A cysteine at the end of a helix, flanked by an arginine and a serine, marks one edge of this binding site on a putative histone-like DNA-binding protein from Prolixibacteraceae. Beyond it lie a short loop, a largely hydrophobic helix face and a stretch of strand.

Target sequence: MAKLKGIPKRNPQAPEEDPKFYASLVHEERVEIDALATKVSQRCSLRRSDVHGVLVALMDIIPEQLLNGDIVALGELGSFCAAVSSEGVDSVDDLSVTMVRGAKIQYRPTKELKKKLRMLDYTIAS

Starting minibinder, 75 residues: SDDPAEFSMALLAILLMARSPAEMRRALEDLRRRVRAERAEAERAGASERKRRMLAIIERGIDILLDSLDRSESS

A model of the two together, with the target as the first chain:
């Protein structure tokens, strides 16, 4: 079950009012690649060092593909892609790299993962 | 289609989603077959060095994991 905690927030337009409390997820753990390699190796009877080595190789390859402009699809986990923002031009013949104003990585979870998130069971952390 | 990104993602998904040694082996063997076919096509078609390098890294990763499964079965 996912655990919730209360976070106090004051209305900046009414700072003398008592704060309201909003729900936030408790993040009990940050799972790094080392811990992930351990979990996978135990589940599937693999040597941890072999899993770790393959995960590291993938962590080198995947960003290279994102920076090449590819959509990186992770199956049931969703997809990543680079996205740009730009000025507009009147014709495709007027396209120029100088019209780009910024770039970012976007993540799109699958419909199935979003459904699982909507169906989470919560408890209140004490 | 046959972008190296598809294969690198399939390998990552197998690592994250497989539930047992048997499921892992079956998925890796199927992916290896597909990657080997794509590498053969890439050589015949004169694909870029980038594509050929990425496919080779992916196949080596699959082979490492299949060898790892084999070693876990020995006493």
């Amino acid at each position: 079950m996912a655990k919730l905690k209360g976070i106090p927030k004051r209305n900046p337009q009414a700072p003398e009012e008592d704060p309201k409390f909003y729900a936030s997820l408790v993040h009990e753990e940050r799972v790094e690649i080392d811990a992930l390699a351990t979990k996978v190796s135990q589940r599937c009877s693999l040597r941890r060092s072999d899993v770790h080595g393959v995960l590291v190789a993938l962590m080198d390859i995947i960003p290279e593909q994102l920076l090449n402009g590819d959509i990186v699809a992770l199956g049931e986990l969703g997809s990543f892609c680079a996205a740009v923002s730009s000025e507009g031009v009147d014709s495709v013949d007027d396209l120029s790299v100088t019209m780009v104003r910024g770039a970012k990585i976007q993540y799109r979870p699958t419909k199935e993962l979003k459904k699982k998130l909507r169906m989470l069971d919560y408890t209140i952390a004490s | 289609s046959d972008d190296p990104a598809e294969f690198s993602m399939a390998l990552l998904a197998i690592l994250l989603m497989a539930r047992s040694p048997a499921e892992m082996r079956r998925a890796l063997e199927d992916l290896r077959r597909r990657v080997r076919a794509e590498r053969a096509e890439a050589e015949r078609a004169g694909a870029s060095e980038r594509k050929r390098r990425m496919l080779a890294i992916i196949e080596r990763g699959i082979d490492i994991l299949l060898d790892s499964l084999d070693r876990s079965e020995s006493s």

All structures and outcomes here are computed, and none has been confirmed by experiment. Residues belong to the binder unless marked as the target's.

At the start, helix 1 lays Met9, Leu11, Leu12 and Leu15 across the target's hydrophobic surface around Leu58 and Leu74. Helix 2 meets target Cys44, and helix 3 runs from target Glu64 to the target's Ser45–Arg47 loop.

In trial 1, L11A/R19L/R53L/R71Q is predicted to make binding much weaker. The variant cannot be placed reliably, so only the old contacts offer clues. Leu11 rests on target Val54 and Leu58, while Arg53 and Arg71 form salt bridges with target Glu64 and Asp50. Losing packing and charge pairing together is a plausible cause. The start remains the running best.

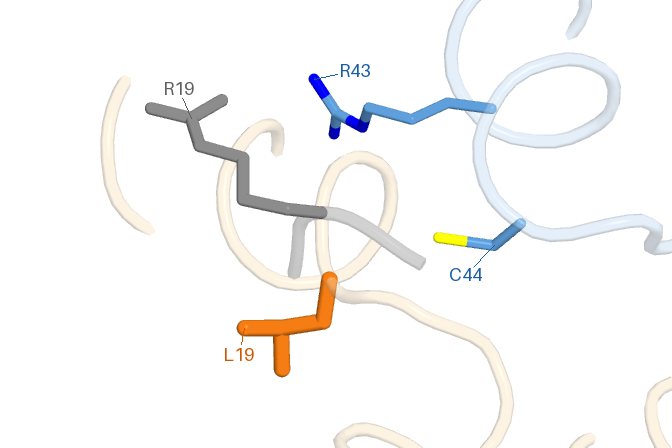
R19L overlaid on the earlier pose near target Arg43 and Cys44, with the old side chain gray, the new one orange and target residues blue. Dashes in these pictures mark polar contacts in a single prediction; the description keeps to bonds found in a majority of the models.

The short version for trial 2, D2E/A13N: likely no change in predicted binding. Neither position holds a steady contact before or after. Elsewhere, Arg50 gains a salt bridge with target Asp70 and Pro21 leaves target Ser45, with no evident net effect. The pair is not kept.

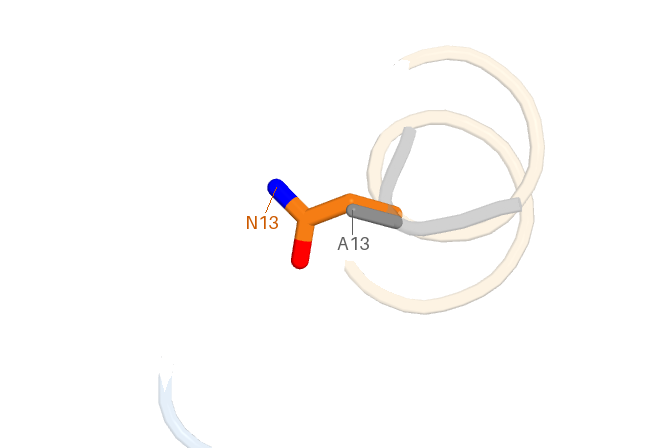
A13N, with no target residue close enough to draw.

In trial 3, the computed binding call for L16Y/R19W/L65F/L69E is a large loss, and no dependable complex emerges. In the running best, Leu16 touches target Leu36, and Leu65 and Leu69 cover target Leu46. Aromatic rings may crowd these spots, and glutamate is a poor partner for leucine, but no single substitution can be blamed.

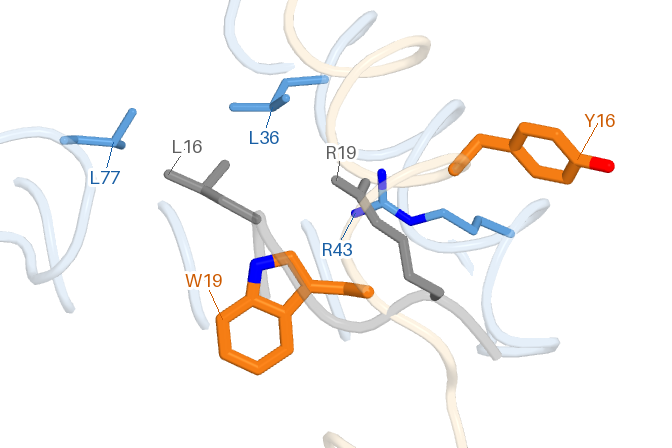
L16Y/R19W overlaid on the earlier pose, with target Leu36, Arg43 and Leu77.

In trial 4, R19E/A47R leaves predicted binding about the same and is set aside. Position 19 only grazes target Arg43 and Cys44 with either charge, and position 47 makes no lasting contact. Leu15 loses its backbone hydrogen bond to target Arg43 at no apparent cost.

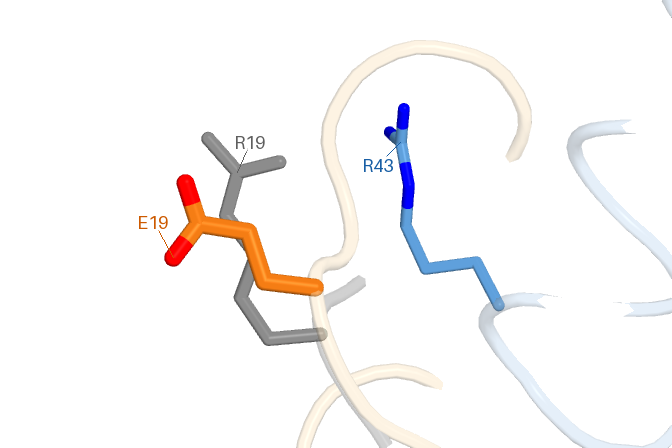
R19E beside target Arg43.

The short version for trial 5, D3E/L65A: worse binding is expected. Leu65 fits against target Leu46, Val51 and Val54, whereas alanine scarcely reaches the first of them. Leu15 also shifts from target Leu55 to Val54, and Leu16 leaves target Leu36. Glu3 avoids the like-charge approach of Asp3 to target Asp70, so lost hydrophobic packing seems the likelier cause.

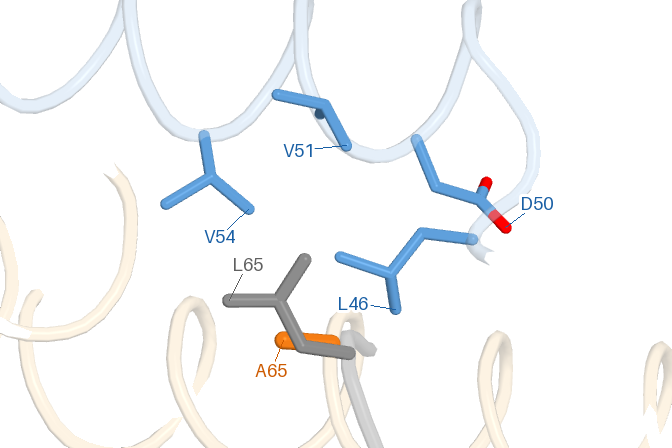
L65A among target Leu46, Asp50, Val51 and Val54.

For M9L/L11K/A18P/M24Y in trial 6, the modelled binding call is a large loss, leaving the start in place. The new contacts cannot be trusted. Lysine brings a charge to where Leu11 meets target Val54 and Leu58, and tyrosine may not fit where Met24 meets target Cys44 and Leu46. Proline could also disturb the backbone that hydrogen-bonds to target Arg43.

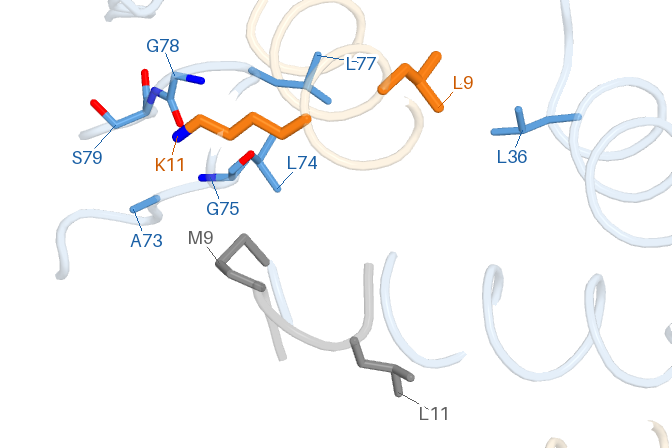
M9L/L11K overlaid on the earlier pose, with target residues including Leu36, Leu74 and Leu77.

In trial 7, A5G/A13N/M54N/I64T is predicted to make binding stronger. Gly5 trades packing on target Gln65 for a backbone hydrogen bond to it. Where Met54 lay against target Glu64 and Gln65, Asn54 hydrogen-bonds to that glutamate and touches target Ile61. Thr64 keeps target Asp50 but gives up Val54, Asn13 brushes target Leu74 and Gly75, and Leu12 gains target Ile62. The new hydrogen bonds may suit this polar rim, though their effect is not isolated. All four substitutions enter the running best.

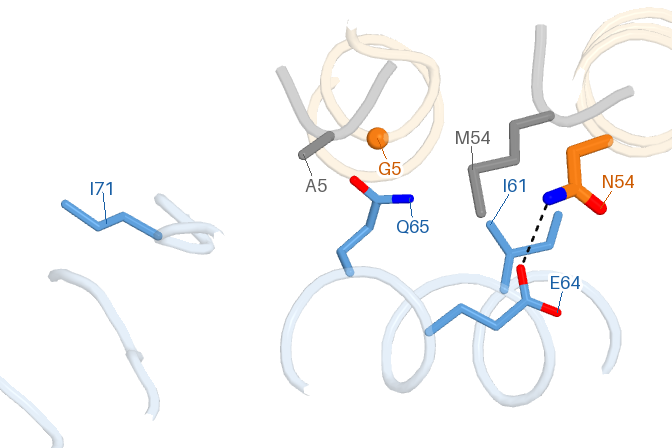
M54N/A5G with target Ile61, Glu64, Gln65 and Ile71.

The short version for trial 8, M9F/L11M: likely worse binding, as modelled. Phe9 keeps the methionine's contacts with target Ile62, Val72 and Leu74 and adds Gln65, while Met11 retains target Val54 and Leu58. The contacts alone do not explain the loss, although a poorer fit in shape could.

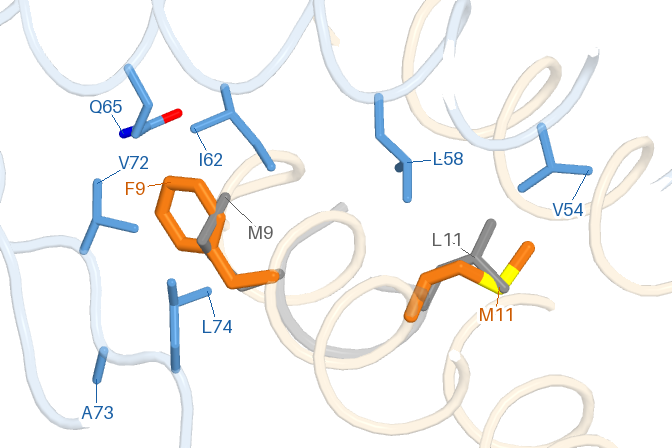
M9F/L11M with target residues including Val54, Leu58, Ile62 and Leu74.

In trial 9, the predicted binding call for G5I/L11V/L15Y/L16I is a large loss, with no credible placement on the target. The substitutions enlarge the glycine beside target Gln65 and reshape the leucines that meet target Leu36, Val54, Leu55 and Leu58. The replacements are largely hydrophobic, which suggests that helix 1 needs the proper shape as well as a greasy surface.

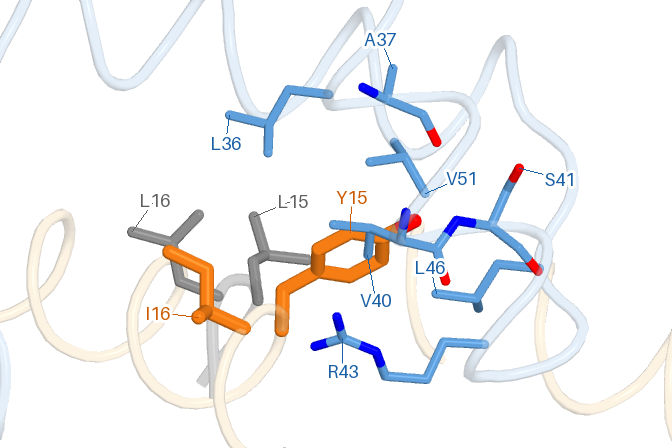
L15Y/L16I overlaid on the earlier pose, with target residues including Leu36, Val40 and Arg43.

In trial 10, R53K/S72N is expected to make binding no different, and is not carried forward. Lys53 loses the arginine's salt bridge with target Glu64, so that pairing looks dispensable. Asn72, like serine, sits against target Ser45 and hydrogen-bonds to its backbone.

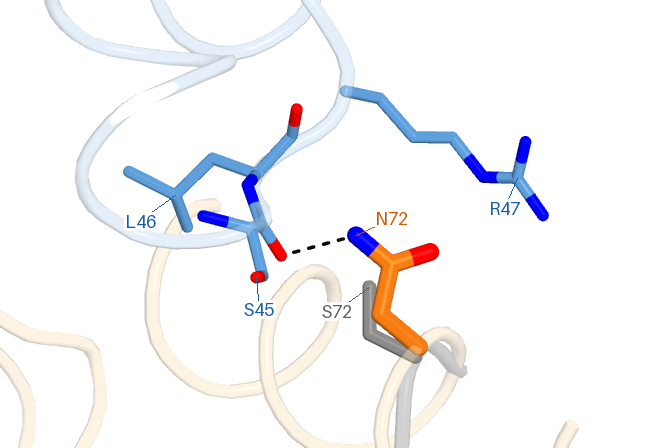
S72N with target Ser45, Leu46 and Arg47.

The short version for trial 11, M9R/L11K/S68Q/L69R: much worse predicted binding. No reliable bound arrangement is found. Positive charges replace Met9, Leu11 and Leu69, all of which face hydrophobic target residues, where shedding water from a charge would be costly. Glutamine may also be too long to reproduce the hydrogen bonds from Ser68 to target Asp50 and the backbone of target Arg47.

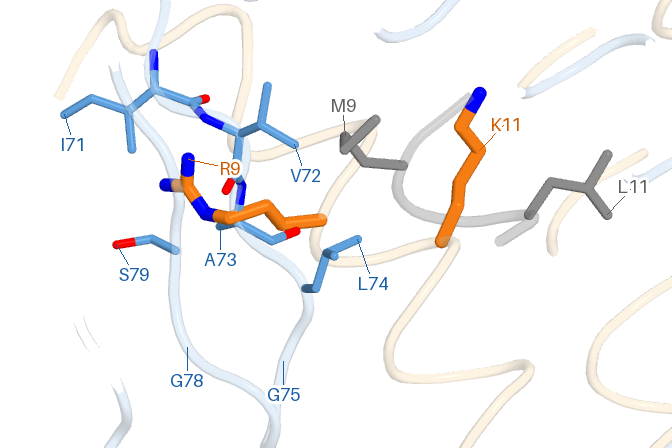
M9R/L11K overlaid on the earlier pose, with target residues including Val72, Ala73 and Leu74.

For S8A/M9G in trial 12, the computed binding call is a large gain. Ser8 had rested on target Ile61, and Met9 on target Ile62, Val72 and Leu74, yet their replacements only skim the surface. Asn13 now packs against target Leu74 and Arg50 against target Glu64, while Arg71 loses its salt bridge with target Asp50. Less bulk may let helix 1 settle more comfortably, consistent with the earlier loss involving Phe9. The two substitutions share the credit and join the running best.

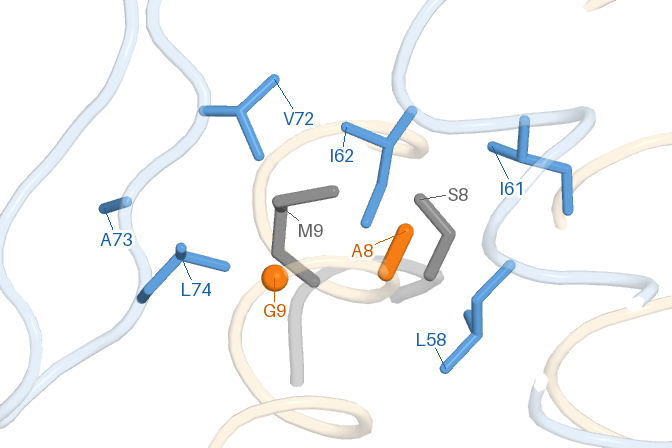
S8A/M9G with target Leu58, Ile61, Ile62, Val72, Ala73 and Leu74.

In trial 13, L11W/R53K is predicted to make binding much weaker. Trp11 still reaches target Val54 and Leu58, but Leu15 loses target Leu55 and Asn54 loses target Ile61. Lys53 again drops the salt bridge, which was tolerated in trial 10. Suspicion therefore falls on tryptophan, whose large ring may wedge neighbouring side chains off the target.

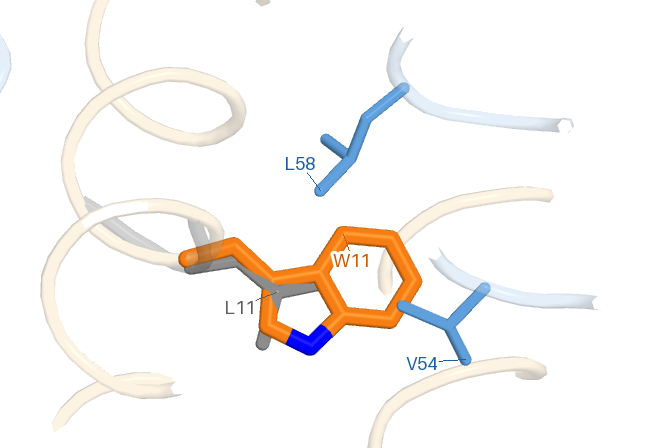
L11W against target Val54 and Leu58.

The short version for trial 14, N13R/L16E: far worse binding is expected. Arg13 forms a salt bridge with target Glu76, but gives up the asparagine's hydrogen bond to that residue's backbone and its packing against target Leu74. Glu16 keeps the backbone hydrogen bond to target Arg43 but loses the leucine's contact with target Leu77, and Met17 leaves target Glu76. The new charge pair apparently cannot repay these losses.

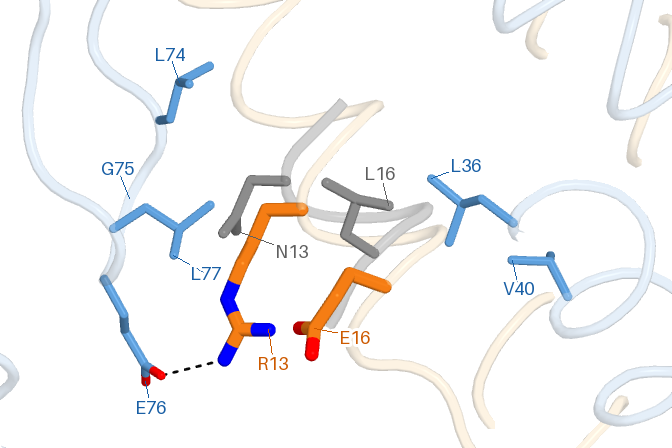
N13R/L16E with target Leu36, Val40, Leu74, Gly75, Glu76 and Leu77.

In trial 15, the modelled binding call for D3S/R19E is no change, so the running best stands. Position 3 goes from no steady contact to a glancing one with target Gln65. Position 19 stays at the fringe of target Arg43 and Cys44, where charge again seems unimportant.

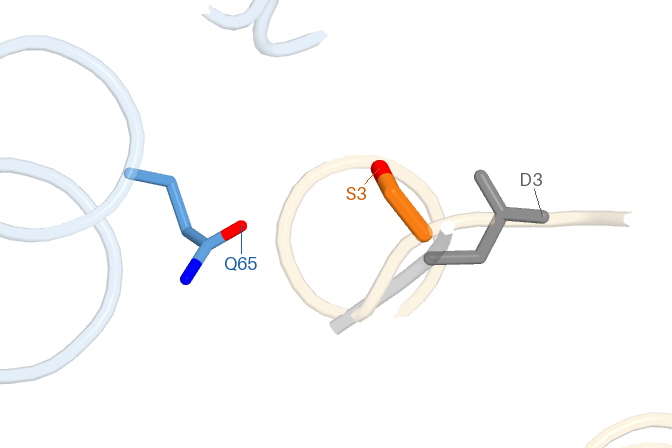
D3S near target Gln65.

In trial 16, A8M/N13R/L15V/T64N makes predicted binding weaker. Met8 presses on target Leu58, Ile61, Ile62 and Gln65, where alanine made little contact. Arg13 loses target Leu74 and the backbone hydrogen bond to target Glu76, Val15 moves from target Leu55 to Val40, and Asn64 mostly withdraws from target Asp50. Even with the Arg71 salt bridge restored, the added contacts do not appear to compensate, and the individual effects cannot be separated.

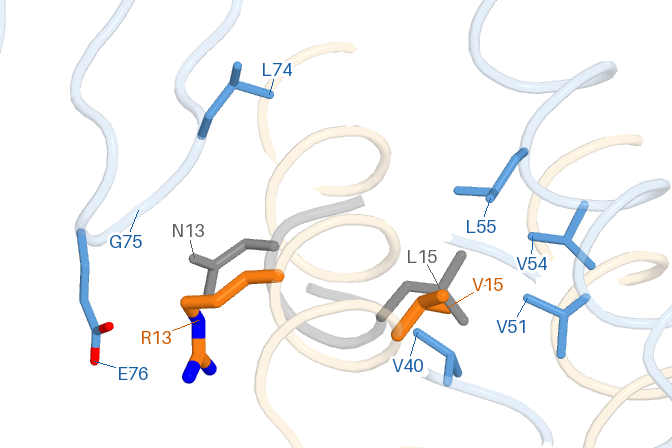
L15V/N13R with target residues including Val40, Leu55, Leu74 and Glu76.

The short version for trial 17, L12S/R19Y: likely worse binding, by prediction. Leu12 spans target Leu58, Ile62 and Leu74, linking helix and strand, and the small, polar serine hardly reaches them. Tyr19 remains as peripheral as arginine, so the unfilled hydrophobic patch is the more probable cause.

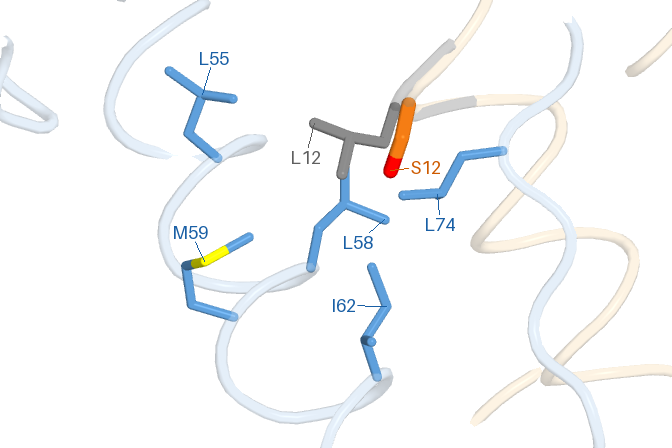
L12S with target Leu55, Leu58, Met59, Ile62 and Leu74.

For E59Y/S72A in trial 18, the computed binding call is no change, and neither substitution is kept. Position 59 has no steady contact in either form. Ala72 stays against target Ser45 without the serine's hydrogen bond, suggesting that this bond contributes little.

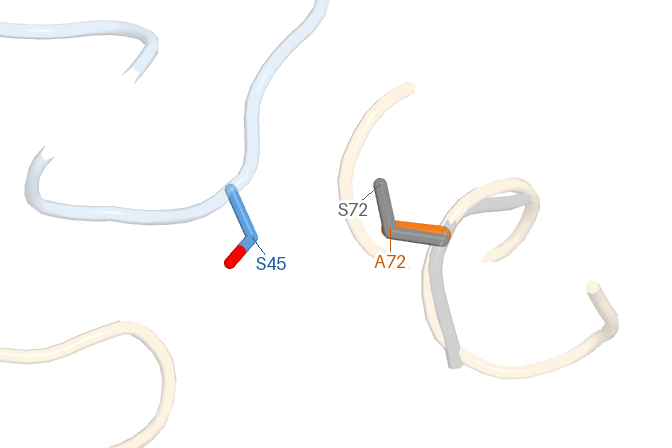
S72A beside target Ser45.

The best design overall comes from trial 12. It carries A5G/S8A/M9G/A13N/M54N/I64T, has a confidently modelled interface and is predicted to bind far better than the start.

Final sequence: SDDPGEFAGALLNILLMARSPAEMRRALEDLRRRVRAERAEAERAGASERKRRNLAIIERGIDTLLDSLDRSESS

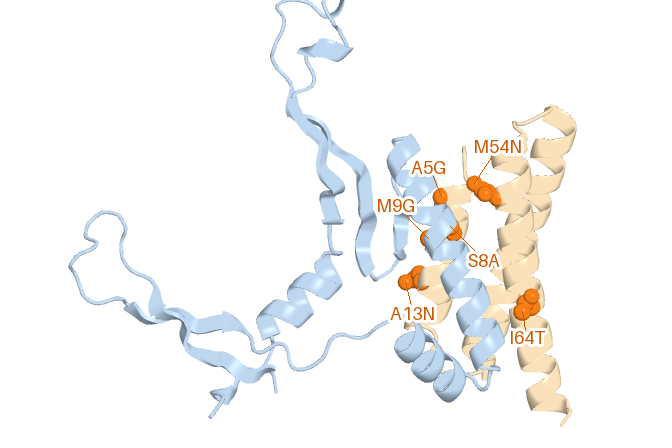
The final complex, with the target pale blue, the binder pale orange and side chains that differ from the start as orange spheres.

The predictions favor a leucine-rich core against this target. On helix 1, Leu11, Leu12, Leu15 and Leu16 cover the target's Val54, Leu55, Leu58, Ile62, Leu74 and Leu77. Leu65 fills the patch formed by target Leu46, Val51 and Val54, with Leu69 alongside, while Pro21 and Met24 meet target Cys44. Next to this core, the favored side chains are small: Gly5, Ala8 and Gly9.

At the rim, the predictions favor short polar residues, with Asn13 at the backbone of target Glu76, Asn54 at target Glu64, and Thr64 and Ser68 at target Asp50. These preferences come from grouped substitutions, so each is provisional. Positions 19 and 72 look tolerant, and the salt bridges from positions 53 and 71 look optional. The changes to avoid, as predicted, are charging, shortening or adding aromatic bulk to the core leucines, and putting large side chains at positions 8 and 9 merely to add contacts.